# Reading a nanobody interface with a DUF1902 protein

The target is a DUF1902 domain-containing protein from Pseudomonadota.

Target sequence: MNPVIVVKAAFDAEAGVWIIESSDVHGLRIEAPTLEALVERIPVAIQDLLGTDLSDDALIDTPIEVIAHAGTRVRLSLAA

Starting nanobody, numbered sequentially along the chain: QVQLVESGGGLVQAGGSLRLSCAASGATDSINLRTWFRQAPGKEREFVAAVTLSLRITTYLPSVKGRFTISRDNAKNTVYLQMSSLKPEDTAVYYCGGSRSYFAVRESTIDYWGQGTQVTVSS

In silico complex, binder last:
Amino acid sequence: MNPVIVVKAAFDAEAGVWIIESSDVHGLRIEAPTLEALVERIPVAIQDLLGTDLSDDALIDTPIEVIAHAGTRVRLSLAA
Amino acid sequence: QVQLVESGGGLVQAGGSLRLSCAASGATDSINLRTWFRQAPGKEREFVAAVTLSLRITTYLPSVKGRFTISRDNAKNTVYLQMSSLKPEDTAVYYCGGSRSYFAVRESTIDYWGQGTQVTVSS
């Protein structure tokens, strides 16, 4: 088993939202208006998707690495 | 095989309130996200509100946050949209939707749609 869960996120510029591009956990489907909101939603969705019993005494603290990219544009004057 | 049926639309004065209902039936076990979208004439459908059933988390369009409340009655497999402080710009056909996603704001992510219910807010 992979010691860390990797989730890749991308900004869908056409729709104006952050989405899950790929995930070590299959079936993870999340959209959010901000990257902060997306990151907050990932752990609870993963727990639910995997059927995690939160009352279980043997739960393991599992790291999640979120890798995100986005492009943006700015209008600048020519400067040094 | 999933059916979503909206009700509760109508004509209301600006500043008024209205409660929409969306009853779900059929093979709803895979539907985890219940949503409301709206479409004004000549515009695209826009996200309004959603509840993620398994997580009990709600999300709102910023312009309706504080005025609209989504809620659910699990026994009736029904979600509601309580709308208050209504404005003429809230006039639209309101659609409920269902999705296998945990969170969604795009129309294309919604797997099932209801028929829509008209809400008209007069000044």

All structures and binding outcomes here are in silico predictions from a model of the interface, and none has been measured.

## CDR3 beside the target's Glu31 and Arg29

What happens when the nanobody's Thr109, in CDR3, changes to Ser? Computed binding goes up sharply, and this design becomes the parent, the base for further substitutions. Thr109 both hydrogen bonds to the target's Glu31 and packs against it. Serine keeps the hydrogen bond but, lacking the methyl group, gives up the packing. That alone does not explain so large a gain, though a smaller side chain may let the loop settle more comfortably.

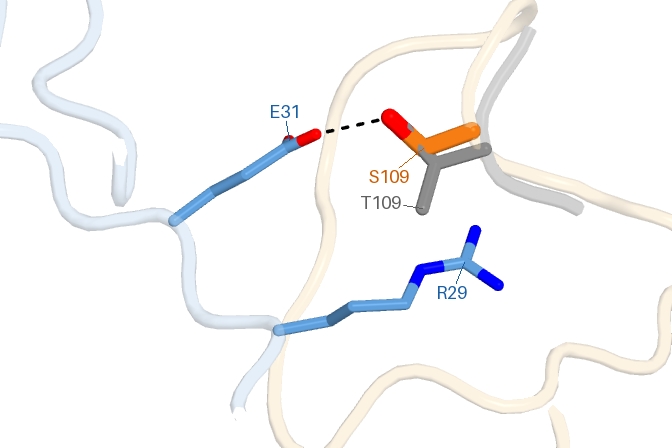
Thr109 to Ser beside Arg29 and Glu31, with the old side chain in gray, the new one in orange and target residues in blue. In every panel, a dashed line is a polar contact in that particular model; some don't hold up in repeat predictions, and the text doesn't count them.

How does the nanobody take Arg100 to Trp? The substitution is predicted to destabilize the complex, so the parent stays. Arg100 sits close to the target's Arg29, an apparently awkward pairing of positive charges. Tryptophan removes that pairing and packs against Arg29, which looks attractive on paper. The contacts leave the loss unexplained, but a broad, rigid ring may be hard to accommodate here.

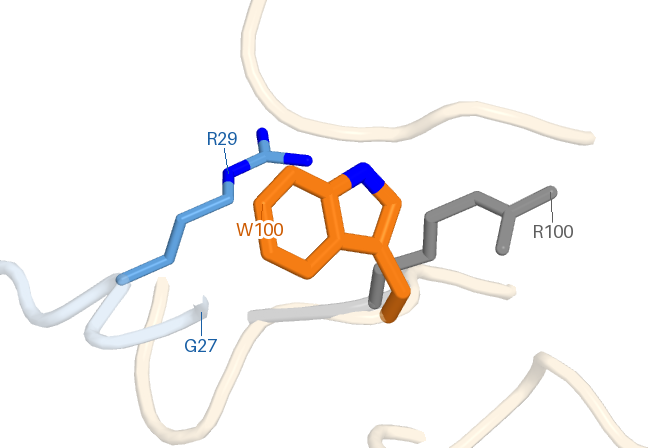
Arg100 to Trp, with the target's Gly27 and Arg29.

## The middle of CDR3 and the target's strands and helix

Can the nanobody trade a ring for an acid, with Phe103 to Glu? This is computed to be highly unfavorable. Phe103 packs against the target's Ile30 and Arg41, while its backbone hydrogen bonds to the backbone of Glu31. With glutamate, the model finds no reliable binding arrangement. An acid might in principle pair with Arg41, but it probably cannot replace the ring's nonpolar surface against Ile30.

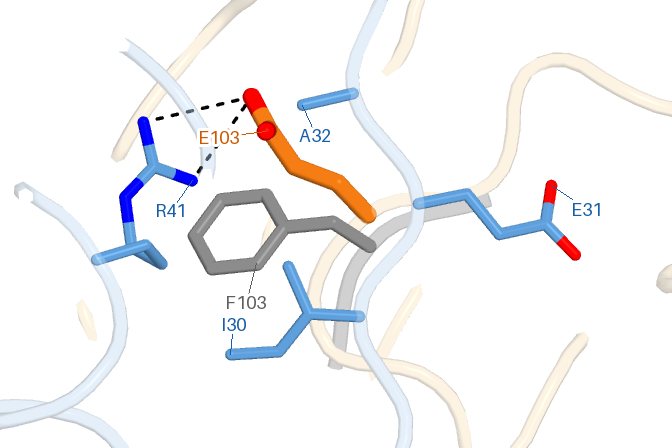
Phe103 to Glu, with the target's Ile30, Glu31, Ala32 and Arg41.

What about Arg106 to Tyr, further along the same loop? It is expected to reduce affinity greatly. Arg106 forms salt bridges with the target's Asp12 and Glu31, lies against Ala15, Val17, Ile19 and Glu31, and makes a backbone hydrogen bond to Glu31. The tyrosine design cannot be placed with confidence. Arginine seems well suited because its long stem covers nonpolar residues while its charged tip serves two acids, something a neutral ring cannot reproduce.

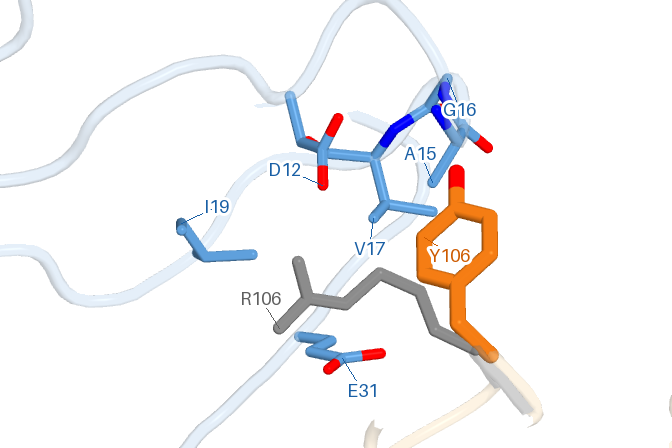
Arg106 to Tyr, laid onto the parent's pose, with the target's Asp12, Ala15, Val17, Ile19 and Glu31.

Does the nanobody accept Phe103 to Tyr, which adds just a hydroxyl? The design is far inferior by the score. The parent's ring rests on the target's Ile30 and Arg41, but the tyrosine version has no dependable pose. Aromatic character is evidently not enough. The site may lack room for the extra oxygen, or offer it no partner to make up for the water it loses.

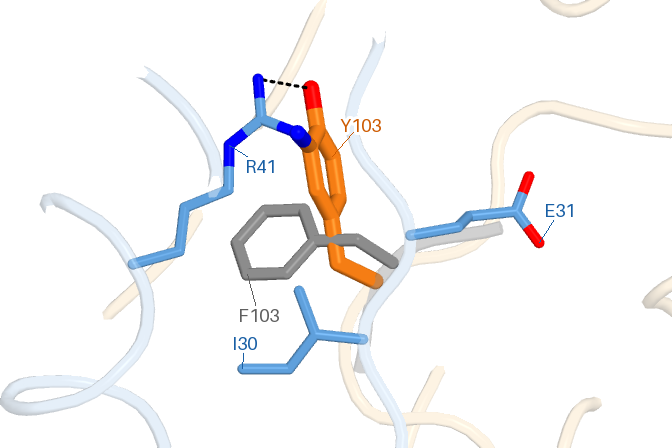
Phe103 to Tyr, with the target's Ile30, Glu31 and Arg41.

How does the neighboring substitution, Tyr102 to Met, fare? Computed binding goes down steeply. The nanobody's Tyr102 packs against Ala45, Asp48 and Leu49 on the target's helix, and hydrogen bonds to Asp48 and the backbone of Leu49. Its own backbone also pairs with that of Arg29. Methionine leaves the docking uncertain, plausibly because a flexible, nonpolar chain supplies neither the flat face nor the hydroxyl.

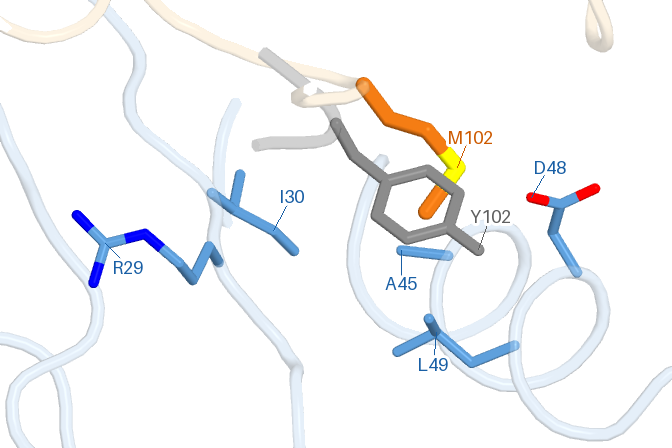
Tyr102 to Met, with the target's Arg29, Ile30, Ala45, Asp48 and Leu49.

## The target's Arg29 and the nearby helix

What does reversing a nanobody charge, with Arg100 to Glu, achieve? Predicted affinity is essentially unchanged, and the parent keeps its arginine. Glutamate removes the like-charge pairing with the target's Arg29, but only grazes that residue and forms no salt bridge. Together with the tryptophan result, this suggests that the apparent repulsion costs little, and that shape may matter more than charge at position 100.

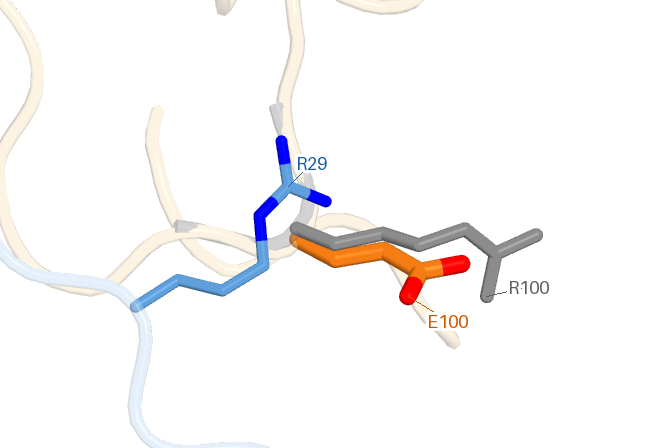
Arg100 to Glu, with the target's Arg29.

What follows from the nanobody's Tyr102 to Phe? The substitution is predicted to destabilize the complex severely. Phenylalanine preserves the backbone pairing with the target's Arg29 and the packing on Ala45, Asp48 and Leu49. What disappears are the hydrogen bonds to Asp48 and the Leu49 backbone. Because the two side chains differ only by a hydroxyl, this is good evidence that the group helps secure the ring against the helix.

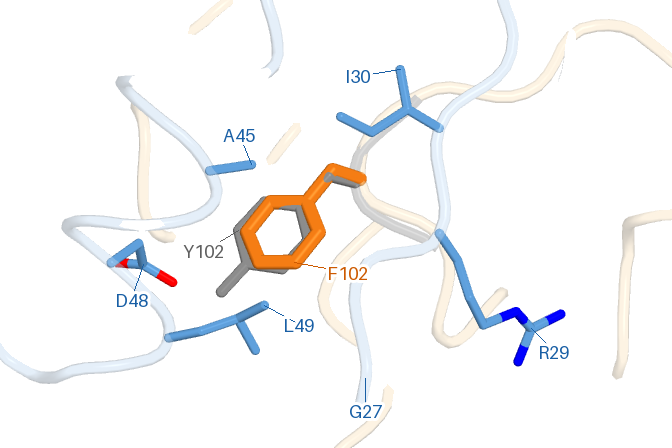
Tyr102 to Phe, with the target's Arg29, Ile30, Ala45, Asp48 and Leu49.

Could a branched side chain serve there, as in Tyr102 to Ile? The design is much inferior by the score. In place of tyrosine's packing and hydrogen bonds on the target's helix, the model gives no trustworthy arrangement at all. Isoleucine is shorter and, like methionine and phenylalanine, has no hydroxyl, so it probably cannot tie the loop to Asp48 and Leu49.

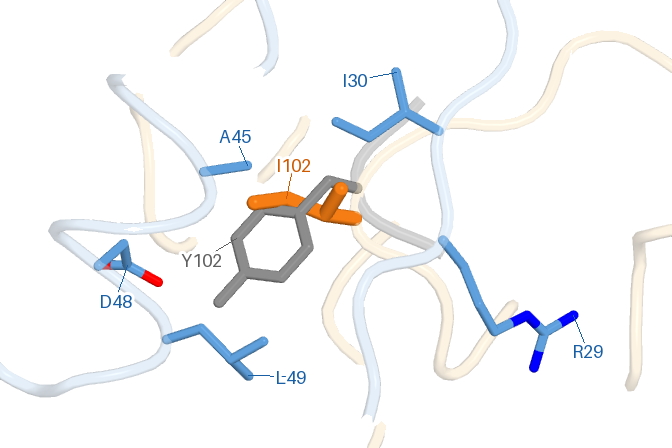
Tyr102 to Ile, laid onto the parent's pose, with the target's Arg29, Ile30, Ala45, Asp48 and Leu49.

## CDR3 along the target's Arg29 to Pro33 stretch

What comes of enlarging the nanobody's Ala104 to Leu? It is computed to be strongly unfavorable. Alanine only brushes the target's Glu31, and leucine makes no consistent contact with the target. So small a change in contacts does not account for the drop. One possibility is that extra bulk disturbs the loop between Phe103 and Arg106, both of which engage the target closely.

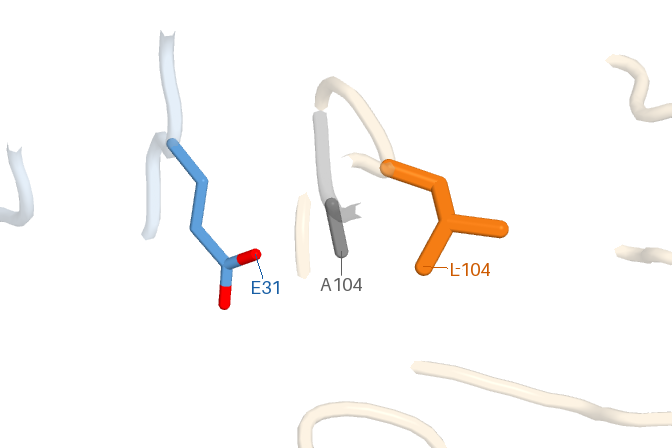
Ala104 to Leu, with the target's Glu31.

How does Ser99 to Asp, near the start of CDR3, turn out? It is expected to reduce affinity substantially. The nanobody's serine makes only glancing contact with the target's Arg29, and the aspartate design has no well-defined binding mode. An acid near an arginine is therefore no guarantee of a useful pair. Serine may help shape the loop, although its target contacts cannot establish that.

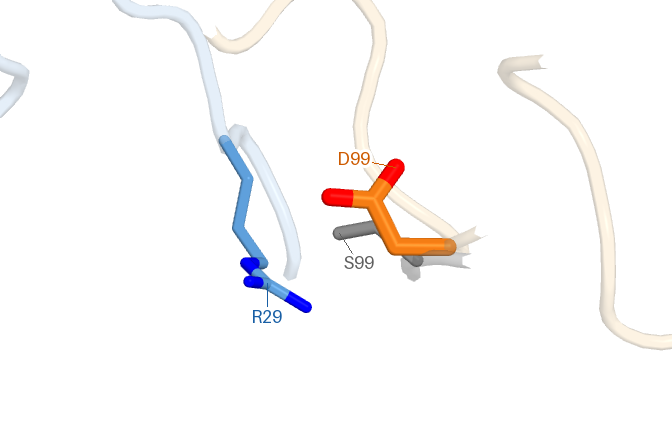
Ser99 to Asp, with the target's Arg29.

And enlarging the nanobody's Val105 to Tyr? This is predicted to stabilize the complex, and the design becomes the new parent, carrying both Ser109 and Tyr105. In the previous parent, valine contributes only a backbone hydrogen bond to the target's Glu31. Tyrosine keeps that bond, packs against Val17, Glu31 and Pro33, and adds a hydrogen bond to Arg41. The gain likely comes from a ring that covers more surface and a polar tip that reaches the helix.

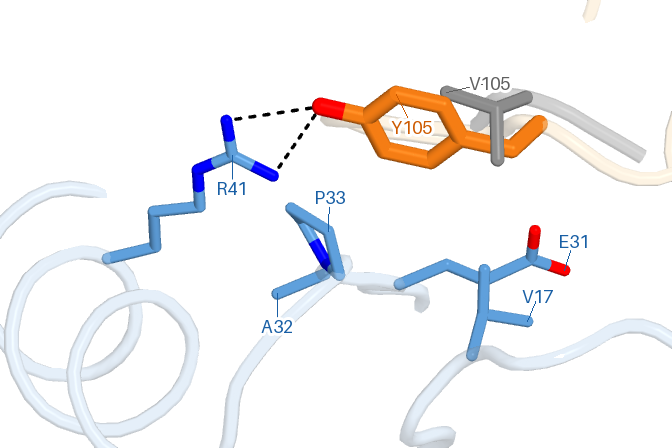
Val105 to Tyr, with the target's Val17, Glu31, Ala32, Pro33 and Arg41.

## Contacts with the target's Arg29, Ile30 and Arg41

What does Asp111 to Tyr do, toward the end of CDR3? Computed binding goes down by a wide margin. The nanobody's aspartate forms a salt bridge with the target's Arg29, whereas tyrosine has no lasting target contact. Elsewhere on the nanobody, Ser101 loses its hydrogen bond to Arg29, Tyr102 loses its bond to the Leu49 backbone, and Tyr105 comes away from Val17. Ala104 gains packing on Glu31, but the overall pattern suggests a loop shifted out of position.

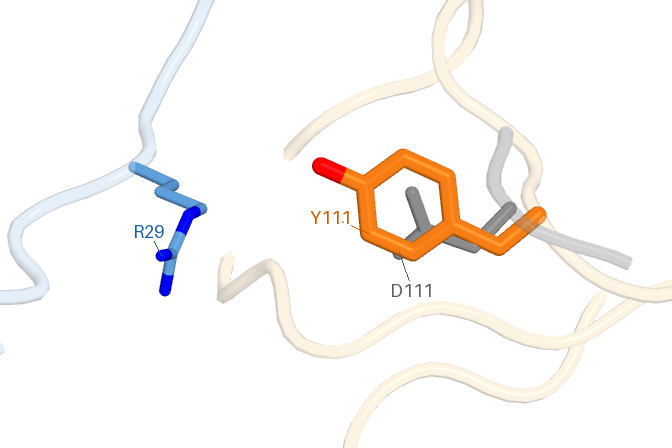
Asp111 to Tyr, with the target's Arg29.

Is a different nonpolar residue an option, with the nanobody's Phe103 to Leu? The change is computed to be very unfavorable. Phenylalanine spans the target's Ile30 and Arg41, while leucine yields no credible pose. Leucine is hydrophobic but smaller and branched, so the site seems to need a particular shape as well as a nonpolar surface.

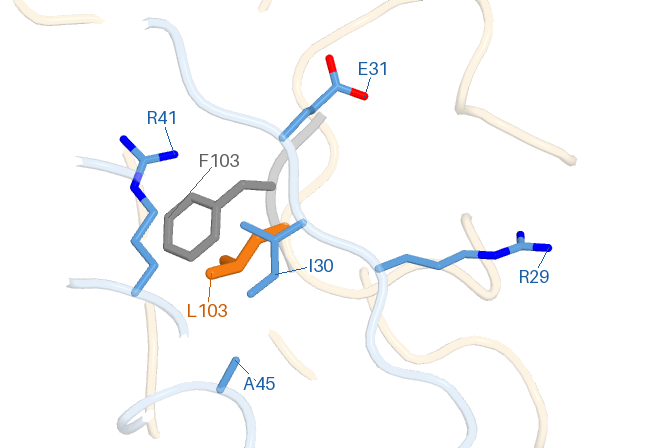
Phe103 to Leu, with the target's Arg29, Ile30, Glu31, Arg41 and Ala45.

What if the nanobody's Asp111 goes to Asn? The design is about level by the score, and the parent keeps Asp111. Asparagine holds no steady contact with the target, so the salt bridge to Arg29 is gone, as is Ser101's hydrogen bond to it. Both appear dispensable. The large loss with tyrosine is thus more plausibly due to its bulk and the wider disturbance of the loop.

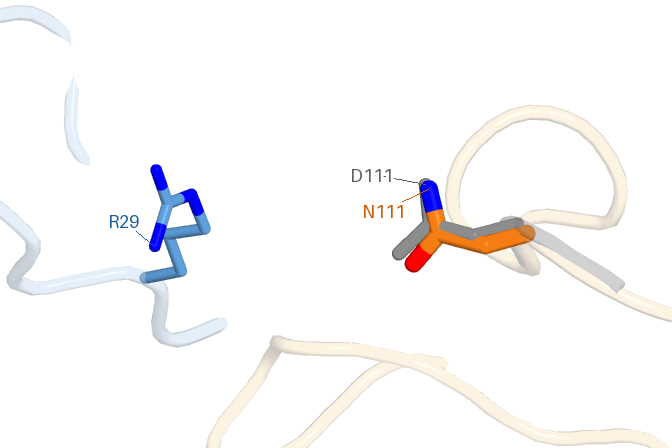
Asp111 to Asn, with the target's Arg29.

How does a flexible chain perform, with the nanobody's Phe103 to Met? It is predicted to destabilize the complex greatly. The ring's packing on the target's Ile30 and Arg41 gives way to an uncertain placement of the nanobody. Methionine can adapt to many hydrophobic sites, but here it probably lacks the breadth and rigidity required.

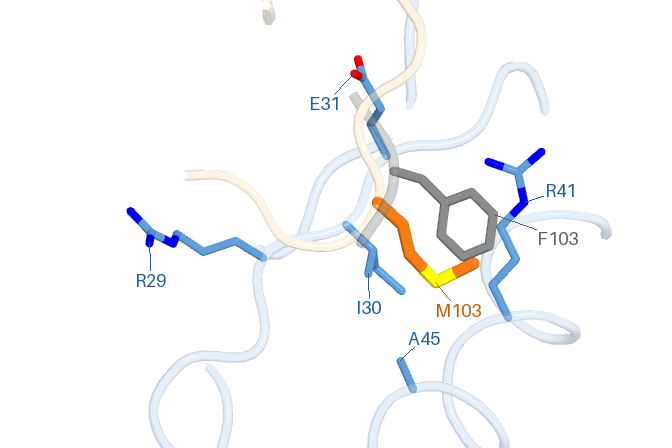
Phe103 to Met, with the target's Arg29, Ile30, Glu31, Arg41 and Ala45.

What about a small amide there, Phe103 to Asn? Computed binding drops heavily. Again the model cannot settle on a complex, where the parent has a ring seated against the target's Ile30 and Arg41. Asparagine is both short and polar. Across the replacements, the likeliest reading is a close fit for a flat, wholly nonpolar side chain.

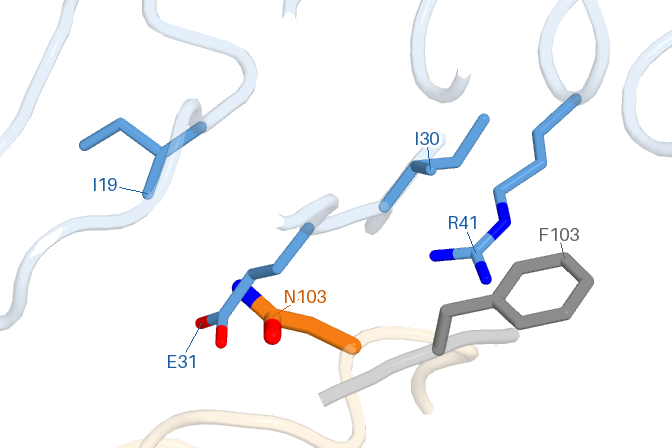
Phe103 to Asn, laid onto the parent's pose, with the target's Ile19, Ile30, Glu31 and Arg41.

## The target's Glu31 and Asp48

What does a positive charge bring, with the nanobody's Ser109 to Lys? It is expected to reduce affinity sharply. Serine hydrogen bonds to the target's Glu31, and although lysine could in theory form a salt bridge there, no convincing pose emerges. Since serine also outperforms threonine, space may be limited. Lysine might additionally compete with Arg106, which already pairs with Glu31.

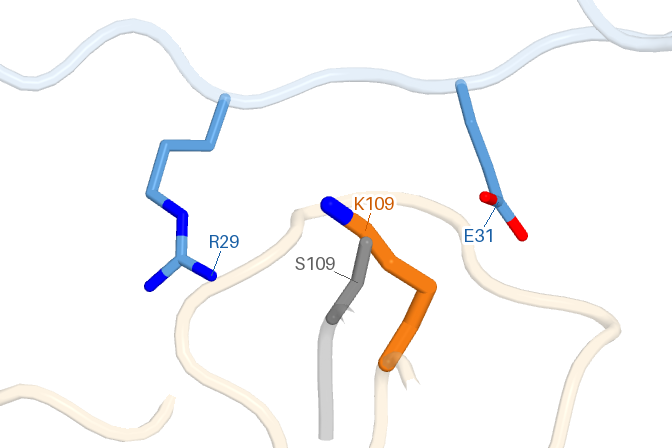
Ser109 to Lys, with the target's Arg29 and Glu31.

How does Tyr102 to Phe behave in the parent that carries Tyr105? It is again far inferior by the score, so Tyr102 stays. The ring still packs on the target's Ala45, Asp48 and Leu49, and the backbone still pairs with Arg29, but the hydrogen bonds to Asp48 and Leu49 are lost. The contacts added at position 105 evidently do not compensate for the missing hydroxyl.

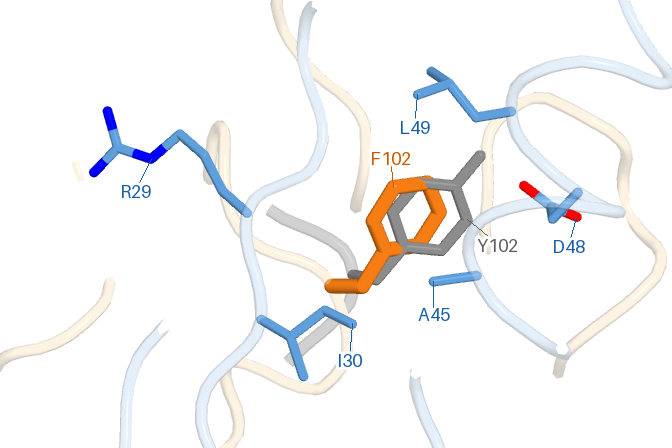
Tyr102 to Phe, with the target's Arg29, Ile30, Ala45, Asp48 and Leu49.

## What this target wants

The best design combines Thr109 to Ser with Val105 to Tyr. Its modelled interface is confident, and its computed binding is far above that of the starting nanobody.

Final sequence: QVQLVESGGGLVQAGGSLRLSCAASGATDSINLRTWFRQAPGKEREFVAAVTLSLRITTYLPSVKGRFTISRDNAKNTVYLQMSSLKPEDTAVYYCGGSRSYFAYRESSIDYWGQGTQVTVSS

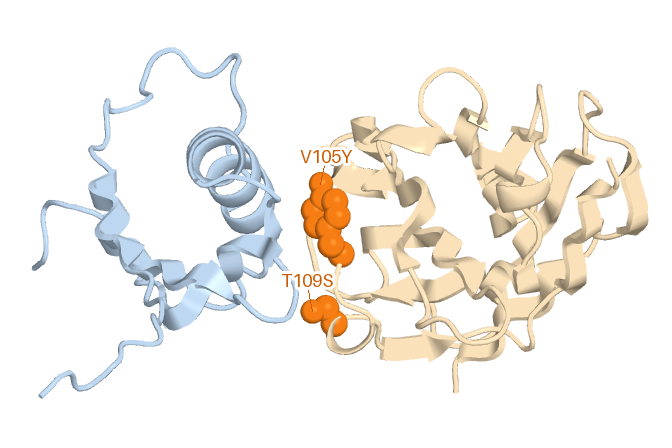
The final complex, with the target in pale blue, the nanobody in pale orange and the side chains that differ from the start as orange spheres.

The predictions favor a CDR3 that pairs its backbone with the target's Arg29 and Glu31 and presents three specific side chains. Position 102 calls for tyrosine, with its ring on the target's helix and its hydrogen bonds to Asp48 and Leu49. Position 103 calls for phenylalanine against Ile30 and Arg41. Position 106 favors arginine, which bridges Asp12 and Glu31, though only tyrosine is compared with it.

Around this core, the predictions favor tyrosine at 105, reaching the target's Val17, Pro33 and Arg41, and a small hydrogen-bonding serine at 109. In CDR2, Ser54 hydrogen bonds to the target's Asp48 and Leu55 packs on Val44 and Asp48, but their importance is untested.

The same predictions argue against removing the hydroxyl at 102, altering the ring at 103, or adding bulk at 100, 104, 109 or 111. Charge matching alone earns nothing here: Glu100 is neutral, Asp99 and Lys109 are strongly disfavored, and the salt bridge from Asp111 can go at little predicted cost.